# Reshaping a nanobody against a MalT-like TPR protein

The target is a MalT-like TPR region domain-containing protein from Ktedonospora formicarum, possibly just one domain of it. The binding site spans several helices and loops, mixing hydrophobic patches with polar and charged side chains.

Target sequence: MARRIGHSQRISALLANLGASEMELGRYVQAETYFQEGLTVARCIGHREWQSILLLNLGETSIAQNHISQAETYLHNALSLSREIGRPQIIAKVLYDYGNVQLKKGEIHEAHITFDEMLMNIPGGDKELRLLVYYGQARVAALRGDVHKAVALGEQCAKGLENMGHGSAQEVRIWLERLLLNAQ

Starting nanobody: QVQLVESGGGSAQPGGSLRLSCAVSGSISNISAMGWFRQAPGKQRELVARIYPRYFITNYADSVKGRFTISRDNGWNTVYLQSNSLKPEDSAVYYCNVVVRKRGSEEEYDYWGQGTQVTVSS

Computed backbone of the complex, before any changes:
């Protein structure tokens, strides 16, 4: 029993790592396959933390493929499970991705609520998640026509991400540039 | 460019603990993976632990599973290896590794620290 569970945990971990590697290469269909196989094994052995992580990553893989309904389903399940486990950093990241899906669907009011909940779940000292929630809030503000607030939050996010060398800084800068151009 | 500085190595008794730290500095974008490798005298360098921070995914060598824990700070500046229940066979030079790749790019860059010695009494 314990040896078979240890073997299955190793298989699930290997599949998760293969999925992450394929995500880094931009091979989203392959990544999805590895994450789904890993999720099947994690469910079989009852490993709830791995389940939540794999559901989150399936949500992100679905977003990358523009499979929005699929992303929403995975992220809903990831949110439910991460709340049961009580993992604030995972809850916050799931809420970030869920808020992004809501924005893509034009659900601006819902995204506002989602990013507010994200902020409440950010562990103390988590600079990355705090900057990402600012970007979420900036996009909500922009879509509501509050350009001043959108620029203030967006600049704060971009500067913070640049200071830590975060790969998302470029995305935020491009978004800000487009926002300012459209406001002219 | 990127600098990696390990600390926290030293001597331990069997069953003891050490916490290794790796400070990552310089112009770093697109960190893909962070990890720890080790090399004992006369042996090849081997993976000890790896984290894919974008995906919350960690991996451990079988020889350290359940005893070692990899973690990072949320500013992406430091990666840790909490090394518990140390054995003489854990004695090695431990190297911090950071992999940089923009997602979807074929270009990948590995950065390595200078290493920190861990010695567990036999």
């Amino acid at each position: 029993m314990a040896r078979r569970i240890g073997h299955s945990q190793r298989i699930s971990a290997l599949l998760a790592n293969l999925g992450a590697s394929e995500m880094e290469l931009g091979r989203y269909v392959q990544a999805e396959t590895y994450f789904q196989e890993g999720l099947t094994v994690a469910r079989c052995i009852g490993h709830r933390e791995w389940q939540s992580i794999l559901l989150l990553n399936l949500g992100e893989t679905s977003i990358a493929q523009n499979h929005i309904s699929q992303a929403e389903t995975y992220l809903h399940n990831a949110l439910s499970l991460s709340r049961e486990i009580g993992r604030p950093q995972i809850i916050a990241k799931v809420l970030y991705d869920y808020g992004n899906v809501q924005l893509k669907k034009g659900e601006i009011h819902e995204a506002h609520i989602t990013f507010d909940e994200m902020l409440m779940n950010i562990p103390g000292g988590d600079k990355e998640l705090r900057l990402l929630v600012y970007y979420g809030q900036a996009r909500v503000a922009a879509l509501r026509g509050d350009v001043h607030k959108a620029v203030a939050l967006g600049e704060q996010c971009a500067k913070g991400l640049e200071n830590m060398g975060h790969g998302s800084a470029q995305e935020v800068r491009i978004w800000l540039e487009r926002l300012l151009l459209n406001a002219q | 460019q990127v600098q990696l500085v390990e600390s926290g190595g030293g001597s331990a008794q069997p069953g003891g603990s050490l916490r290794l730290s790796c400070a990552v500095s310089g112009s770093i974008s697109n960190i893909s993976a962070m990890g720890w490798f080790r090399q004992a005298p006369g042996k090849q360098r081997e993976l000890v632990a790896r984290i894919y921070p974008r995906y919350f995914i960690t991996n451990y060598a079988d020889s350290v599973k359940g005893r070692f824990t990899i973690s990072r700070d949320n500013g992406w500046n430091t990666v840790y290896l909490q090394s518990n229940s140390l054995k003489p066979e854990d004695s090695a030079v431990y190297y911090c590794n950071v992999v940089v790749r923009k997602r979807g790019s074929e270009e990948e860059y590995d950065y390595w620290g200078q290493g920190t010695q861990v010695t567990v009494s036999s």

Numbering is sequential along each chain, not by an antibody scheme. All structures and binding outcomes here are computed predictions, untested by experiment. Each mutant is compared with the parent sequence, the best design up to that point.

## S29D+Y55W+F56W

Binder S29 grazes target G165, Y55 lies against target A20, M23, E24 and N57, and F56 meets target I53, L56, Q89 and K93. What do an aspartate and two larger rings do?

Predicted affinity falls. W55 reaches target E60, but W56 trades target I53 and L56 for I90, and binder R54 loses its salt bridge to target E24. The extra bulk may shift CDR2, though no replacement is tested alone.

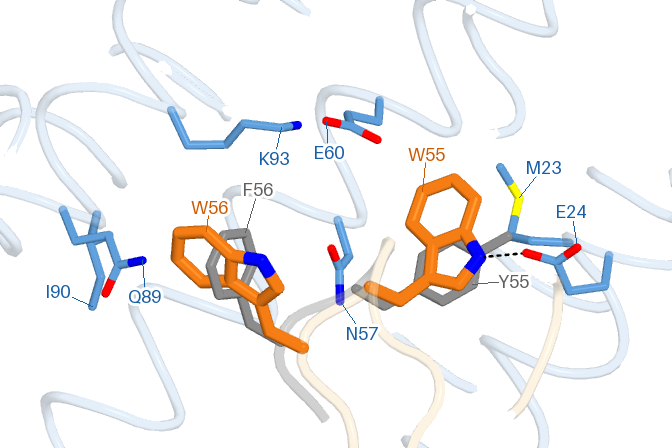
Y55W and F56W near target M23, E24, N57, Q89 and K93, with old side chains gray, new ones orange and target residues blue. The close-ups each come from a single predicted structure, whose polar contacts are dashed; the text goes by what most predictions agree on, which may be fewer bonds.

## S32D+Y55P+R103K

Binder S32 and Y55 hydrogen-bond to target E24, which binder R103 also touches. What happens when all three change?

The combination is predicted to diminish binding sharply. The nanobody sits differently, with D32 at target N17, P55 at target I53 and K103 lacking a stable partner. Losing the ring and placing an acid near target E24 could both contribute.

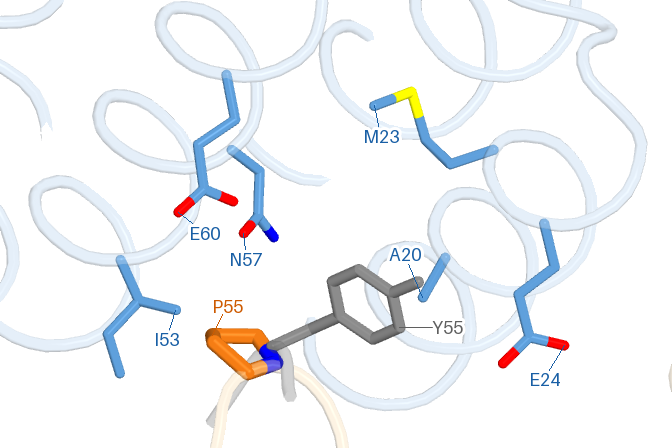
Y55P with target A20, M23, E24, I53 and N57.

## R50K+F56Y

In CDR2, R50 has no lasting contact, while F56 rests on target I53, L56, Q89 and K93. How do these conservative replacements fare?

They are expected to enhance affinity, and both enter the parent sequence. K50 brushes target N17, Y56 meets target Q89, I90 and K93, and binder Y52 gains contact with target E24. The loop may settle better, but the credit cannot be divided.

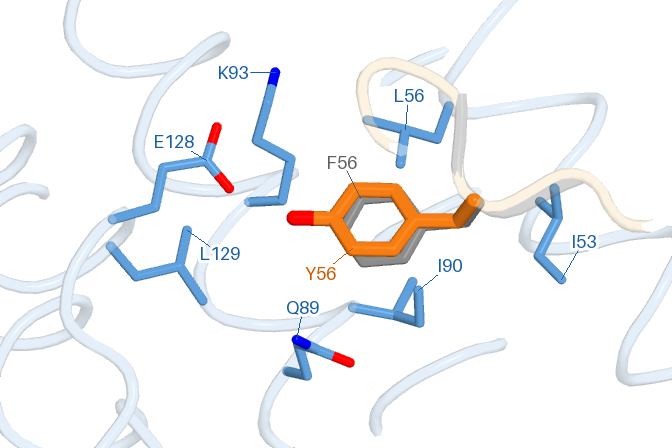
F56Y among target I53, L56, Q89, I90 and K93.

## N30S+Y55L+R101K

Binder N30 shares a backbone hydrogen bond with target G165, Y55 covers the target patch around M23, and R101 leans on target E24 and L25. Can smaller side chains serve?

This mutant is far less likely to bind, by the model. No reliable pose emerges, so its contacts cannot be read. Loss of the ring at 55 is one possible cause.

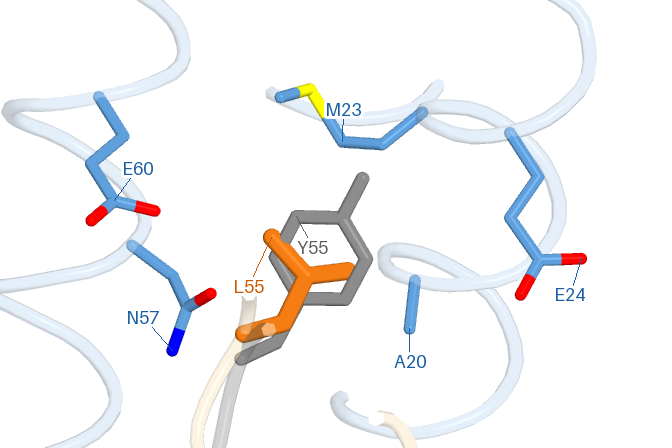
Y55L with target A20, M23, E24, N57 and E60.

## E106I

Binder E106, in CDR3, has no consistent target partner. Does exchanging its charge for a hydrophobic group matter?

Predicted affinity holds about level, and the parent sequence stays. Hydrogen bonds appear elsewhere, to target G165 and Q170, but I106 remains unengaged, which probably explains the tolerance.

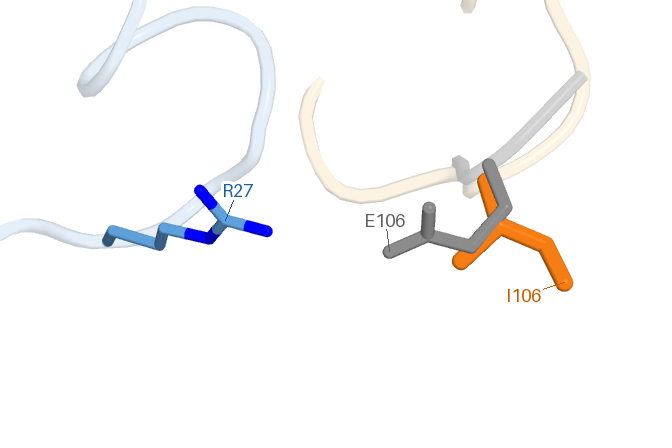
E106I with target R27.

## S32T+N59Q

In CDR1, S32 hydrogen-bonds to target E24; in CDR2, N59 touches target N17. What does an extra carbon on each do?

The pair is computed to be unfavorable. Both keep their neighbors, but T32 lacks the hydrogen bond, and binder Y52 and R103 no longer nestle against target E24. Disruption there may outweigh new contacts with target G165 and Q170.

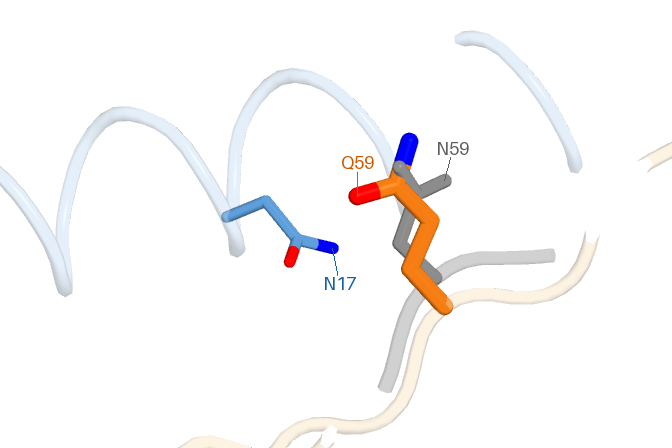
N59Q beside target N17.

## Y52W

In CDR2, Y52 lies along target A20, S21 and E24. How does a broader ring suit this helix?

It is predicted to boost binding and is carried forward. W52 keeps those contacts and hydrogen-bonds to target N17. Elsewhere, binder I31 engages target G165, while target E128 exchanges a salt bridge with binder R72 for a hydrogen bond with binder Y56. The indole probably helps by combining a wide face with a hydrogen-bond donor.

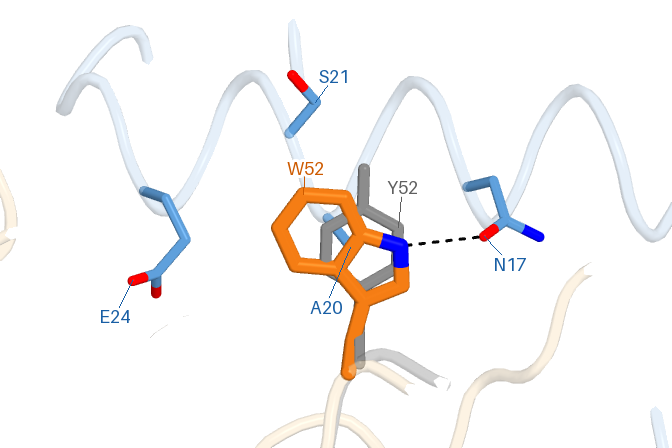
Y52W with target N17, A20, S21 and E24.

## W52R+R101S+R103I

Binder W52 bonds to target N17, R101 touches target E24 and L25, and R103 forms salt bridges with target E24 and E60. What follows from replacing them together?

The change is expected to reduce affinity. R52 hydrogen-bonds to target S21 instead of N17, while S101 and I103 only skim the surface. Losing the indole and the charge pairing may both be costly.

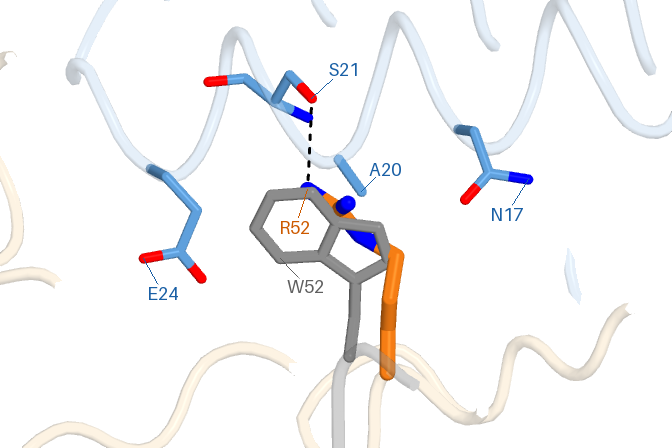
W52R against target N17, A20, S21 and E24.

## E106I

Binder E106 still lacks a stable contact. Does isoleucine behave differently now that the parent sequence carries W52?

Binding is predicted to be essentially unchanged, and the replacement is not kept. I106 again finds no partner, suggesting that it lies outside the interface.

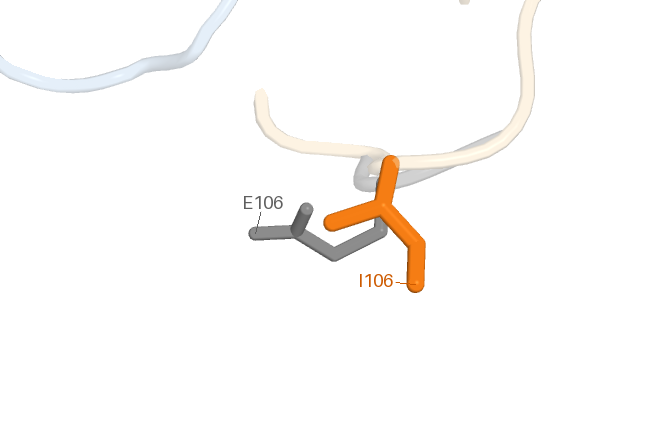
E106I, with no target residue near enough to draw.

## P53S

In CDR2, P53 only grazes target E128. What if serine takes its place?

Predicted affinity falls steeply. S53 makes no lasting contact, and binder I31, S32 and W76 lose packing against target G165, E24 and E128, respectively. Proline's rigidity may help position the loop in this particular parent sequence.

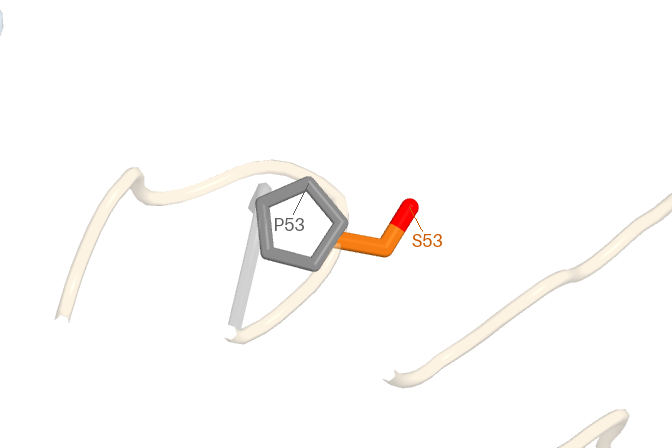
P53S, with the old binder laid onto the new pose and no target residue near enough to draw.

## Y55F

Binder Y55 covers target A20, M23, E24 and N57, hydrogen-bonding to E24. Does its hydroxyl matter?

The mutant is about as likely to bind, by the model, so Y55 stays. F55 loses that bond but retains the packing and the backbone hydrogen bond with target N57. The ring therefore seems more important than the hydroxyl.

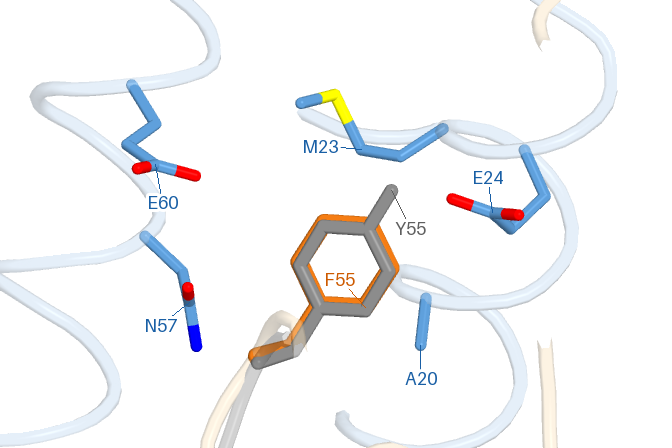
Y55F with target A20, M23, E24, N57 and E60.

## P53S+Y56F+V99N

Binder P53 brushes target E128, and Y56 hydrogen-bonds to it while touching target Q89, I90 and K93. V99, in CDR3, has no steady partner. How does this trio fare?

Predicted affinity rises, and all three replacements join the parent sequence. F56 regains target I53 and L56, a plausible match for its nonpolar ring. S53 merely grazes target E128, and N99 stays unengaged. The contacts do not explain why P53S is tolerated here.

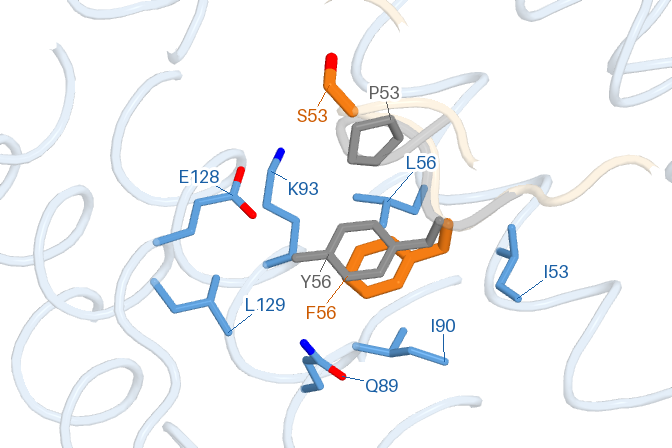
Y56F and P53S with target I53, L56, Q89, K93 and E128.

## W52Y+Y55N

Binder W52 and Y55 both lie against target A20 and E24. What happens when both shrink?

The result is computed to be strongly unfavorable. Y52 rests only on target N17, while N55 hydrogen-bonds to target N57, E60 and K93. These polar contacts apparently cannot make up for the lost aromatic packing.

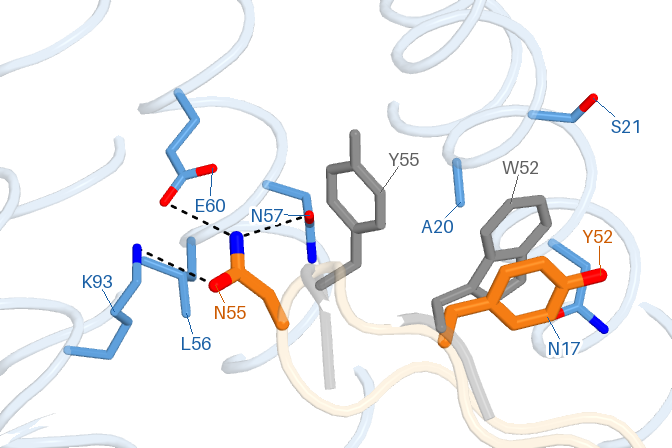
Y55N and W52Y with target N17, A20, N57, E60 and K93.

## I57V

In CDR2, I57 touches target A16, N17 and W50. Is its full length needed?

Predicted affinity scarcely moves, and I57 is retained. V57 keeps target A16 and N17 but loses W50, so that contact appears dispensable.

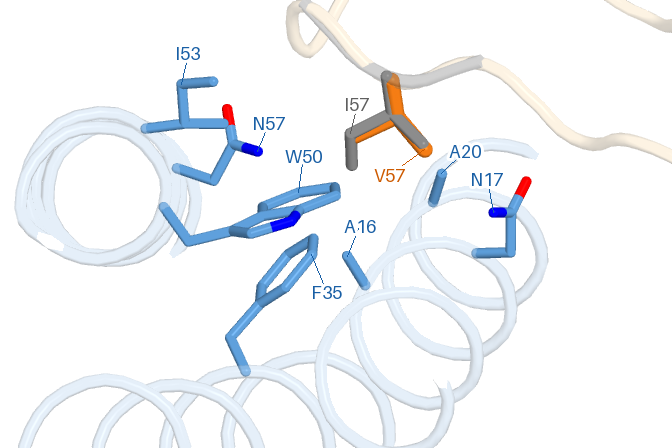
I57V near target A16, N17 and W50.

## W52Y+E106T

Binder W52 bonds to target N17 and covers target A20, S21 and E24; binder E106 has no stable contact. What do tyrosine and threonine bring?

They are expected to reduce affinity greatly. Y52 loses target N17 and S21, and binder R101 loses target L25. Since T106 remains unengaged, the missing indole is the likelier cause.

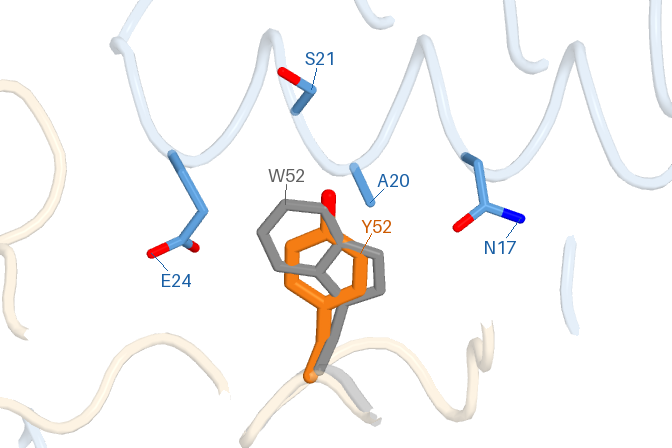
W52Y beside target N17, A20, S21 and E24.

## I28D+R54Y

Binder I28 skims target E162 and G165, and binder R54 skims target E24, G167 and S168. How do these light contacts respond to a change in charge?

Binding is predicted to diminish drastically, with no dependable pose to inspect. Making the binder more negative near target glutamates may cause repulsion, but that remains a guess.

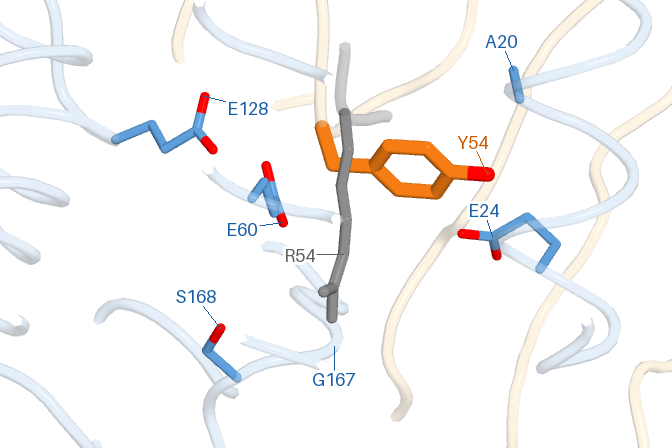
R54Y laid onto the earlier design's pose, with target E24, E60, E128, G167 and S168.

## What this target wants from a binder

The best design carries R50K+Y52W+P53S+V99N, with position 56 back at phenylalanine. It is predicted to bind far better than the starting nanobody, through a confidently modelled interface.

Final sequence: QVQLVESGGGSAQPGGSLRLSCAVSGSISNISAMGWFRQAPGKQRELVAKIWSRYFITNYADSVKGRFTISRDNGWNTVYLQSNSLKPEDSAVYYCNVNVRKRGSEEEYDYWGQGTQVTVSS

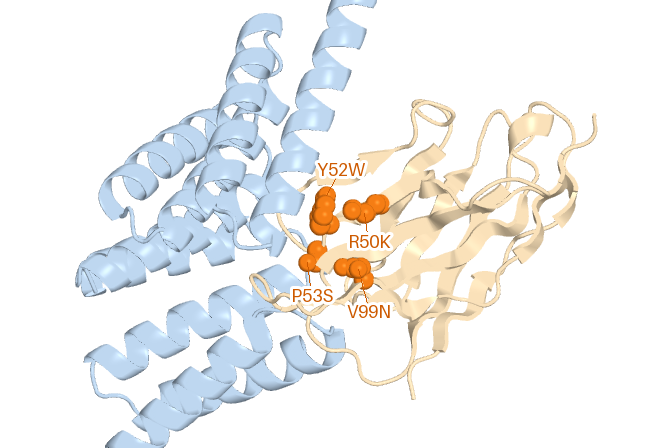
The final complex, with the target pale blue, the binder pale orange and side chains that differ from the start as orange spheres.

The predictions favor an aromatic CDR2 against the target helices. Tryptophan at binder position 52 has the clearest support. Position 55 suits tyrosine or phenylalanine, both of which also appear in improved designs at 56, and position 57 accepts isoleucine or valine.

Around this core, the favored designs keep binder S32, R101 and R103 beside target E24, and the CDR1 backbone against target G165. Binder position 106 appears to offer little, while serine at 53 is favored only alongside other replacements.

The predictions argue against combinations that remove the rings at 52 or 55, put tryptophan at both 55 and 56, or make the binder more negative near the target's glutamates.